An arginine projects from a helix of the target, an XRE family transcriptional regulator from Streptomyces, at the place where the heavy and light chains of an antibody Fv meet it. An isoleucine lies one turn along that helix, and the site continues through a short loop into neighbouring helices. All structures and effects on binding described here come from a predictive model, and none from a laboratory experiment.

Target sequence: MAKARRTRPVAAEVRDEYAATRLRHELGFAVRTRRIELGLSQEEVGRRAHMTQSAVARFEAGGTVPSLPVLDRLAGALQLDLRVEMTPHAAGA

Starting design: VH: QVQLVQSGAEVKKPGASVKVSCKAFGYTFTSDNIHWVRQAPGQGLEWVGWIVPKLGKTNYAQKFQGRVTMTRDTSISTAYMELSRLRSDDTAVYYCARLDLLLQISDIWGQGTMVTVSS VL: DIQMTQSPSSVSASVGDRVTIACRASESIDGFLNWYQQRPGKAPQLLIYAASRLQSGVPSRFSGSGSGTDFTLTINSLQPEDFATYYCQQDYDVPYTFGGGTKLEIK

Binder residues carry the prefix H: for the heavy chain or L: for the light chain, and target residues have no prefix. Numbering is sequential along each chain and follows no antibody scheme.

In the starting model, CDR-H3 lies against the helix bearing Phe29, Arg32 and Ile36. CDR-H2 covers its end near Gly39, while the light chain reaches from Arg32 to Gln42 and Ala61. Each trial is made on, and compared with, the best variant so far, called the working design.

## Trial 1: H:Val52Leu

The substitution H:Val52Leu is predicted to weaken binding greatly and is set aside. The valine, in CDR-H2, only grazes Ile36, Glu37, Leu38 and Gly39, and with leucine the model cannot place the antibody reliably. Both side chains are hydrophobic, so leucine's extra length or different branching may fit poorly at the end of the helix.

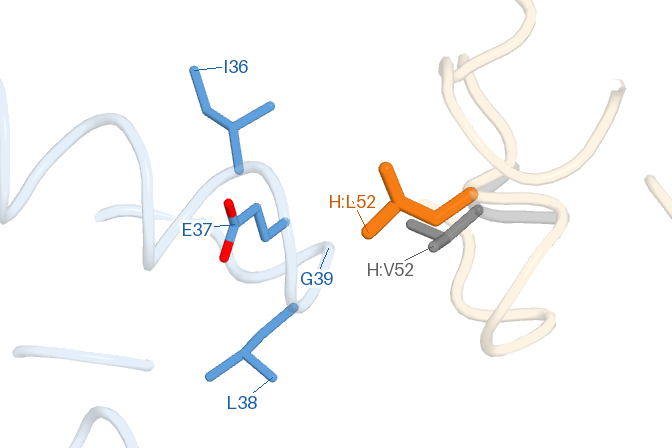
H:Val52Leu is laid onto the earlier design's pose beside Ile36, Glu37, Leu38 and Gly39, with the old side chain gray, the new one orange and target residues blue. Dashes in these pictures mark polar contacts in a single prediction; the text goes by what most predictions agree on, which may be fewer bonds.

## Trial 2: H:Leu103Gln

H:Leu103Gln, in CDR-H3, is predicted to be harmless but brings no gain, so leucine stays. Where leucine brushes Arg6, glutamine rests against it and forms a hydrogen bond to its backbone. A bond at the edge of the site may do little more than replace one to water.

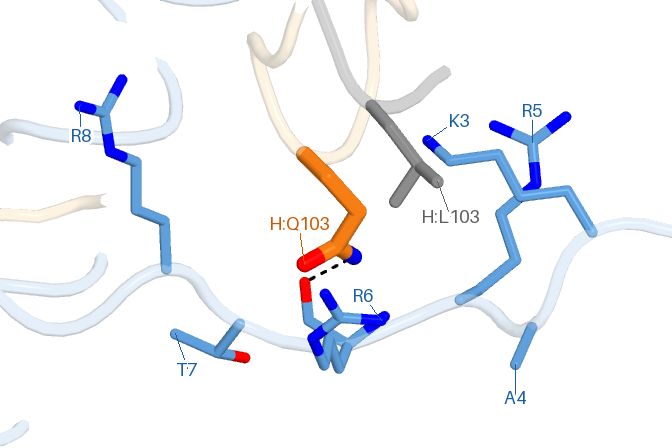
H:Leu103Gln is shown with the target segment from Lys3 to Arg8.

## Trial 3: H:Leu102Arg and L:Asp30Ala

With H:Leu102Arg and L:Asp30Ala together, the modelled interface improves, and both enter the working design. In CDR-H3, leucine lightly touches Lys3, Ala4 and Phe29, whereas arginine keeps only the touch on Phe29. In CDR-L1, alanine makes less contact with Ala61 than aspartate does. The salt bridge from L:Asp93 to Arg35 also disappears.

These contacts do not explain the gain. Both substitutions make the binder's charge more positive, but neither can be credited separately.

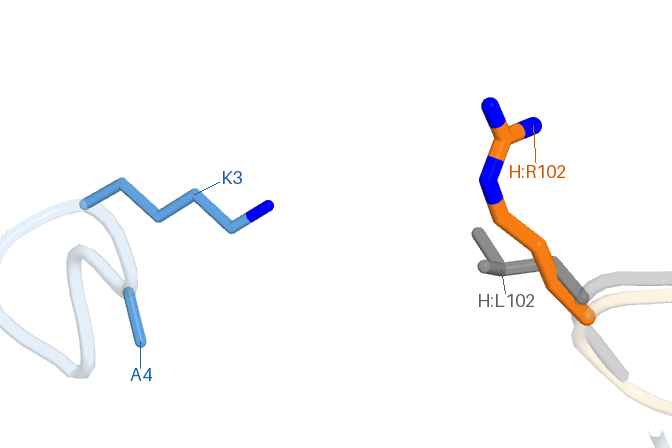
H:Leu102Arg is shown near Lys3 and Ala4.

## Trial 4: H:Gln104Phe

H:Gln104Phe is predicted to be severely damaging and is not kept. This CDR-H3 glutamine nestles among Phe29, Arg32 and Ile36 and forms hydrogen bonds to Arg32 and Thr33. The phenylalanine variant yields no trustworthy arrangement of the complex. A broad, rigid ring may be hard to seat where a slender, flexible side chain lies against the helix.

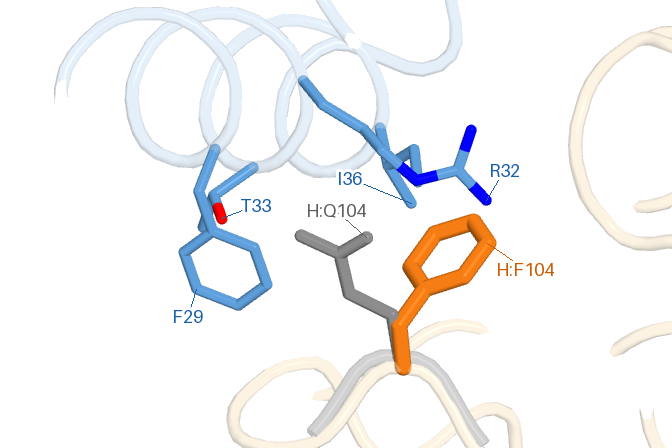
H:Gln104Phe is laid onto the earlier design's pose among Phe29, Arg32, Thr33 and Ile36.

## Trial 5: H:Trp50Phe

The modelled interface deteriorates sharply with H:Trp50Phe, so tryptophan remains. In the working design, this CDR-H2 residue lies against Gly39 and forms a hydrogen bond to its backbone. With phenylalanine, the binding geometry becomes uncertain. The smaller ring lacks the indole NH donor, but without a dependable structure the loss cannot be assigned to that bond or to size.

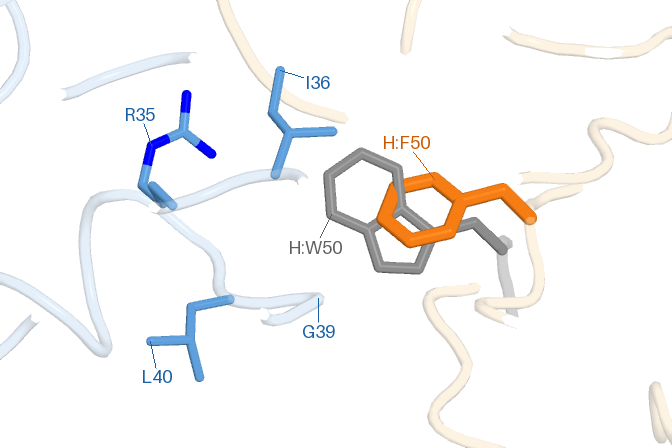
H:Trp50Phe is shown with Arg35, Ile36, Gly39 and Leu40.

## Trial 6: L:Asp91Gln and L:Asp93Thr

The CDR-L3 pair L:Asp91Gln and L:Asp93Thr is predicted to be tolerated, with no advantage, and the working design is unchanged. L:Gln91 keeps the hydrogen bond from its backbone to Arg32 but, being neutral, gives up the salt bridge. L:Thr93 preserves a hydrogen bond to Gln53 and exchanges packing against Gln42 for a hydrogen bond. Nearby, L:Val94 loses its contact with Ser41. Gains and losses may cancel, or each may be small.

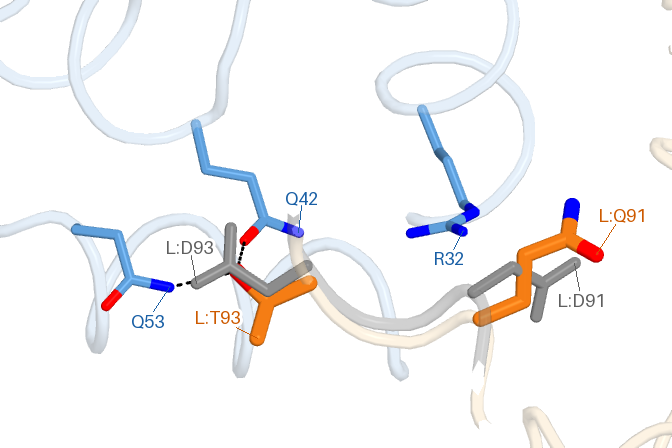
L:Asp91Gln and L:Asp93Thr are shown with Arg32, Gln42 and Gln53.

## Trial 7: H:Gln104Glu

H:Gln104Glu is predicted to be harmful and is dropped. Glutamate has nearly the shape of glutamine, yet it sustains none of the contacts with Phe29, Arg32, Thr33 or Ile36. H:Leu101 also parts from Glu37, although L:Asp93 regains its salt bridge with Arg35. The likely difficulty is the cost of stripping water from a charged group beside hydrophobic residues, which the nearby Arg32 apparently does not repay.

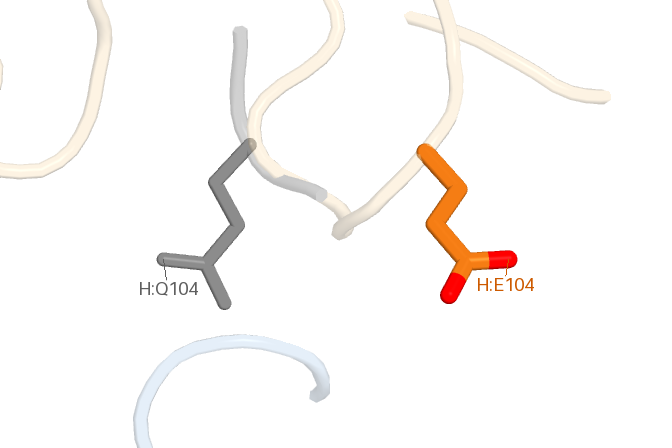
H:Gln104Glu is shown with the old binder laid onto the new pose and no target residue close enough to be drawn.

## Trial 8: H:Val52Asn and L:Asp91Gln

Combining H:Val52Asn with L:Asp91Gln is predicted to weaken binding greatly, and neither is carried forward. Asparagine presses against Glu37, which valine only skims, and the contacts of CDR-H2 rearrange. H:Leu55 moves from Leu38 to Glu37, H:Lys57 moves from Gly39 to Leu38 and loses its salt bridge with Glu44, and H:Asn59 gains a hydrogen bond to the Gly39 backbone. L:Gln91 again keeps its backbone bond to Arg32 without the salt bridge.

Since L:Asp91Gln is tolerated in trial 6, suspicion falls on the asparagine, although neither trial isolates a single substitution.

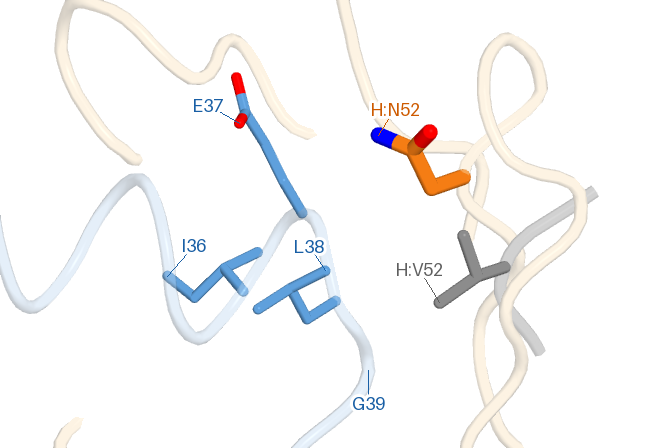
H:Val52Asn is shown beside Ile36, Glu37, Leu38 and Gly39.

## Trial 9: L:Tyr92Leu

L:Tyr92Leu is predicted to strengthen binding and joins the working design. Like tyrosine, the leucine in CDR-L3 rests on Ala57 and uses its backbone to form a hydrogen bond with Gln42, but that backbone now also bonds to Arg32 and Arg35. Its neighbour L:Asp93 recovers the salt bridge with Arg35 and settles against Ser41. The smaller side chain probably lets the loop sit more favorably, so that a nonpolar substitution improves polar contacts.

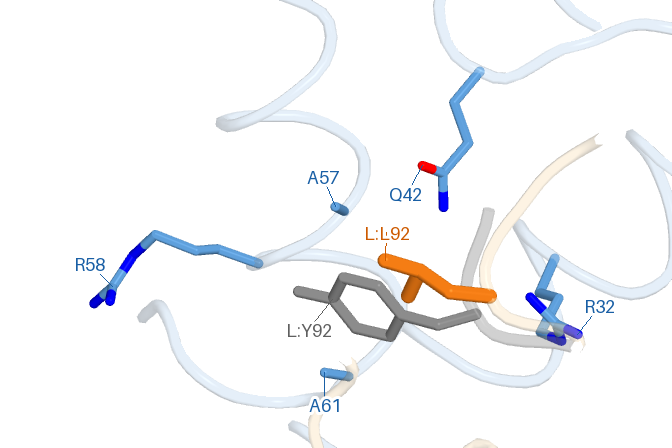
L:Tyr92Leu is shown with Arg32, Gln42, Ala57, Arg58 and Ala61.

## Trial 10: H:Gln104Tyr and L:Phe32Val

Together, H:Gln104Tyr and L:Phe32Val are predicted to be very harmful, and both are discarded. The original residues each touch Arg32, with H:Gln104 also engaging Phe29, Thr33 and Ile36, and L:Phe32 in CDR-L1 reaching Ala61. The variant has no reliable modelled placement. Adding bulk at one contact with the arginine while removing it at another may spoil the fit, but the shares of blame are unknown.

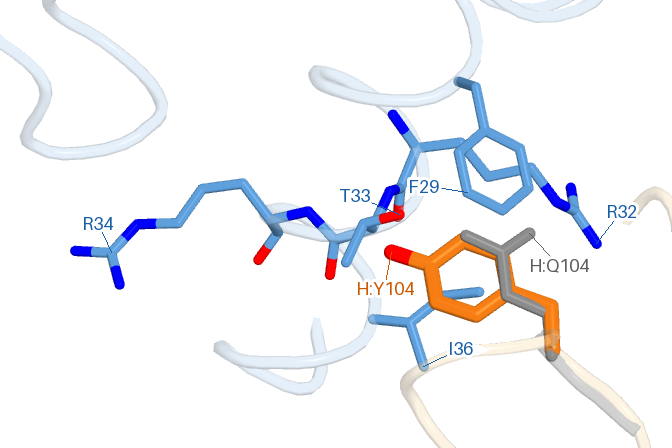
H:Gln104Tyr is laid onto the earlier design's pose near Phe29, Arg32, Thr33, Arg34 and Ile36.

## Trial 11: H:Arg102Leu and L:Asp91Ser

The modelled interface deteriorates when H:Arg102Leu accompanies L:Asp91Ser, so the working design stands. The restored leucine, like the arginine, makes only glancing contact with Phe29. Serine retains the backbone hydrogen bond to Arg32 but cannot form the salt bridge. That loss is a plausible cause, yet the pair in trial 6 tolerates it, and the reversal in CDR-H3 may also contribute.

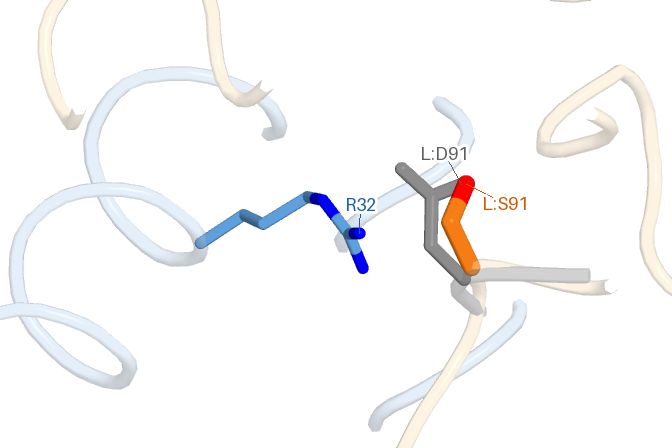
L:Asp91Ser is shown beside Arg32.

## Trial 12: H:Gln104Tyr

On its own, H:Gln104Tyr is predicted to be damaging and is not adopted. Tyrosine lies against Phe29, Arg32, Thr33 and Ile36, with hydrogen bonds to Thr33 and the backbones of Phe29 and Thr33, though glutamine's bond to Arg32 is gone. Such ample contact does not explain the decline; accommodating the ring may impose strain. The setback is milder than in trial 10, suggesting that L:Phe32Val adds harm there.

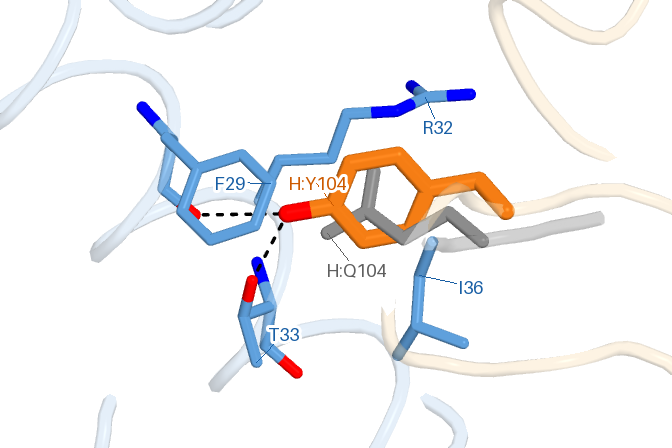
H:Gln104Tyr is shown among Phe29, Arg32, Thr33 and Ile36.

## Trial 13: H:Trp50Ile

H:Trp50Ile is predicted to be tolerated, without benefit, and tryptophan is retained. Here the indole covers Ile36 and Gly39, whereas isoleucine makes no lasting contact with the target. H:Lys57 gains a hydrogen bond to the Gly39 backbone, perhaps in compensation, while L:Leu92 loses its backbone bond to Gln42.

The indole thus appears dispensable in this design. The contacts do not reveal why phenylalanine fares so much worse, and that trial uses an earlier working design.

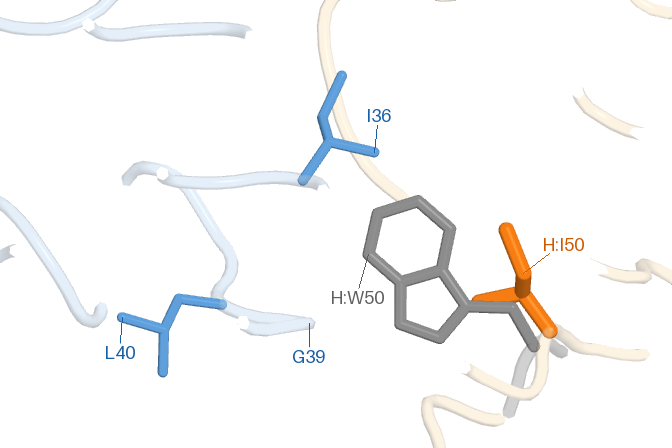
H:Trp50Ile is shown with Ile36, Gly39 and Leu40.

## Trial 14: L:Phe32Glu

L:Phe32Glu is predicted to weaken binding and is left out. Phenylalanine lies against Arg32 and Ala61, while glutamate forms salt bridges with Arg8 and Arg32. The antibody shifts on the target, bringing L:Arg53 against Pro9 and taking L:Leu92 off Ala57. An aromatic face can be a good partner for arginine, and the new charge pairs seemingly fail to make up for the lost packing.

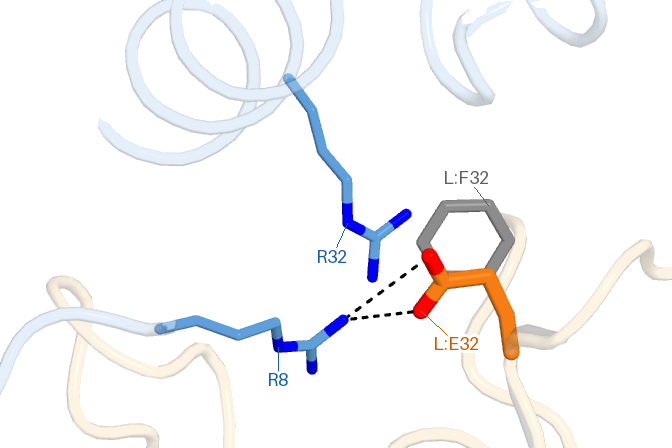
L:Phe32Glu is shown with Arg8 and Arg32, the old binder laid onto the new pose.

## Trial 15: L:Asp91Glu

L:Asp91Glu is predicted to be harmful, so aspartate stays. The backbone hydrogen bond to Arg32 survives, but the salt bridge is lost even though the charge is the same. The added methylene probably carries the carboxylate out of position. An unpaired charge could cost more than the neutral glutamine of trial 6, though the second substitution there clouds the comparison.

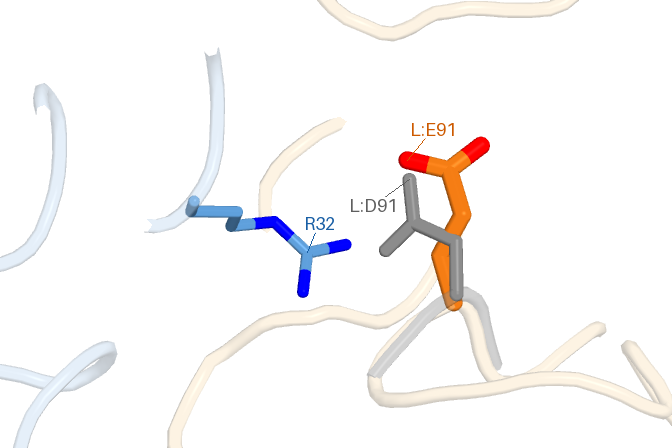
L:Asp91Glu is shown beside Arg32.

## Trial 16: H:Gln104Leu

H:Gln104Leu is predicted to be advantageous and enters the working design. Leucine gives up glutamine's hydrogen bonds to Arg32 and Thr33 and fits against Phe29, Arg32, Thr33 and Ile36. These residues offer considerable nonpolar surface, including the arginine's stem and the threonine's methyl group. Leucine plausibly covers it without the bulk of an aromatic ring or the cost of burying a polar group.

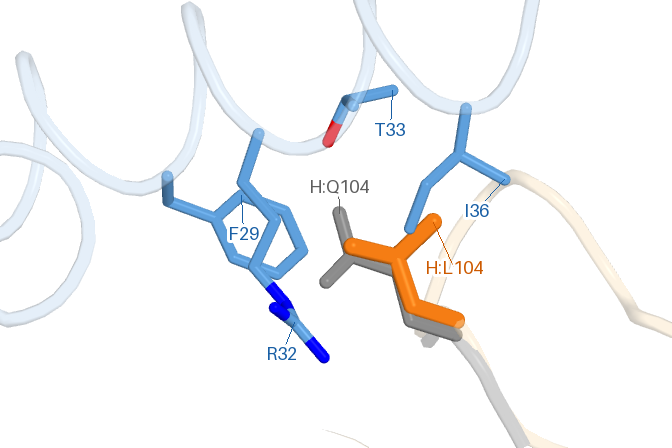
H:Gln104Leu is shown among Phe29, Arg32, Thr33 and Ile36.

## The resulting design

The best design of the series carries H:Leu102Arg, H:Gln104Leu, L:Asp30Ala and L:Tyr92Leu. Its interface is modelled with confidence and is predicted to be far better than the starting one.

Final design: VH: QVQLVQSGAEVKKPGASVKVSCKAFGYTFTSDNIHWVRQAPGQGLEWVGWIVPKLGKTNYAQKFQGRVTMTRDTSISTAYMELSRLRSDDTAVYYCARLDLRLLISDIWGQGTMVTVSS VL: DIQMTQSPSSVSASVGDRVTIACRASESIAGFLNWYQQRPGKAPQLLIYAASRLQSGVPSRFSGSGSGTDFTLTINSLQPEDFATYYCQQDLDVPYTFGGGTKLEIK

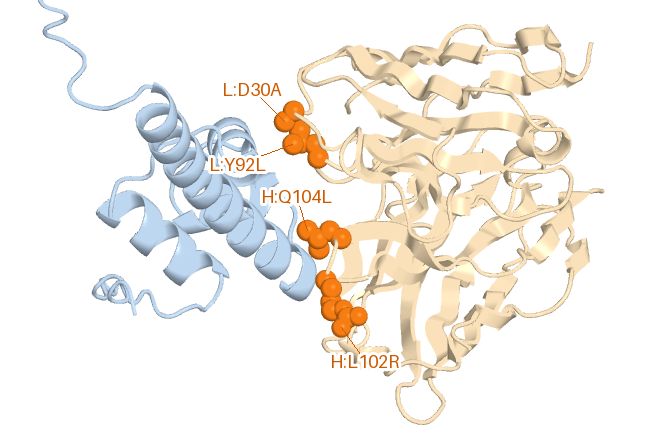
The whole final complex is shown with the target pale blue, the binder pale orange and the side chains that differ from the start as orange spheres.

## What the target asks of a binder

The predictions favor a binder that surrounds Arg32 and covers the nonpolar surface around Ile36. At H:104 they prefer a medium-sized aliphatic side chain, with leucine ahead of glutamine, and glutamate, tyrosine and phenylalanine behind both. H:Leu99, H:Leu101 and H:Trp50 add to the cover over Ile36, whose backbone bonds to H:Asn33.

On the light chain, they favor an aromatic ring at L:32 and the short carboxylate of aspartate at L:91, both against Arg32. Leucine is preferred to tyrosine at L:92, where the backbone engages Arg32, Arg35 and Gln42, next to the salt bridge from L:Asp93 to Arg35. H:Arg102 and L:Ala30 are supported only as a pair.

Near the end of the helix, the predictions favor keeping the compact valine at H:52, and they accept tryptophan or isoleucine at H:50 while disfavoring phenylalanine. They also argue against choosing a side chain merely for the polar bonds it adds, since those made by H:Gln103, H:Tyr104 and L:Glu32 bring no predicted gain in binding.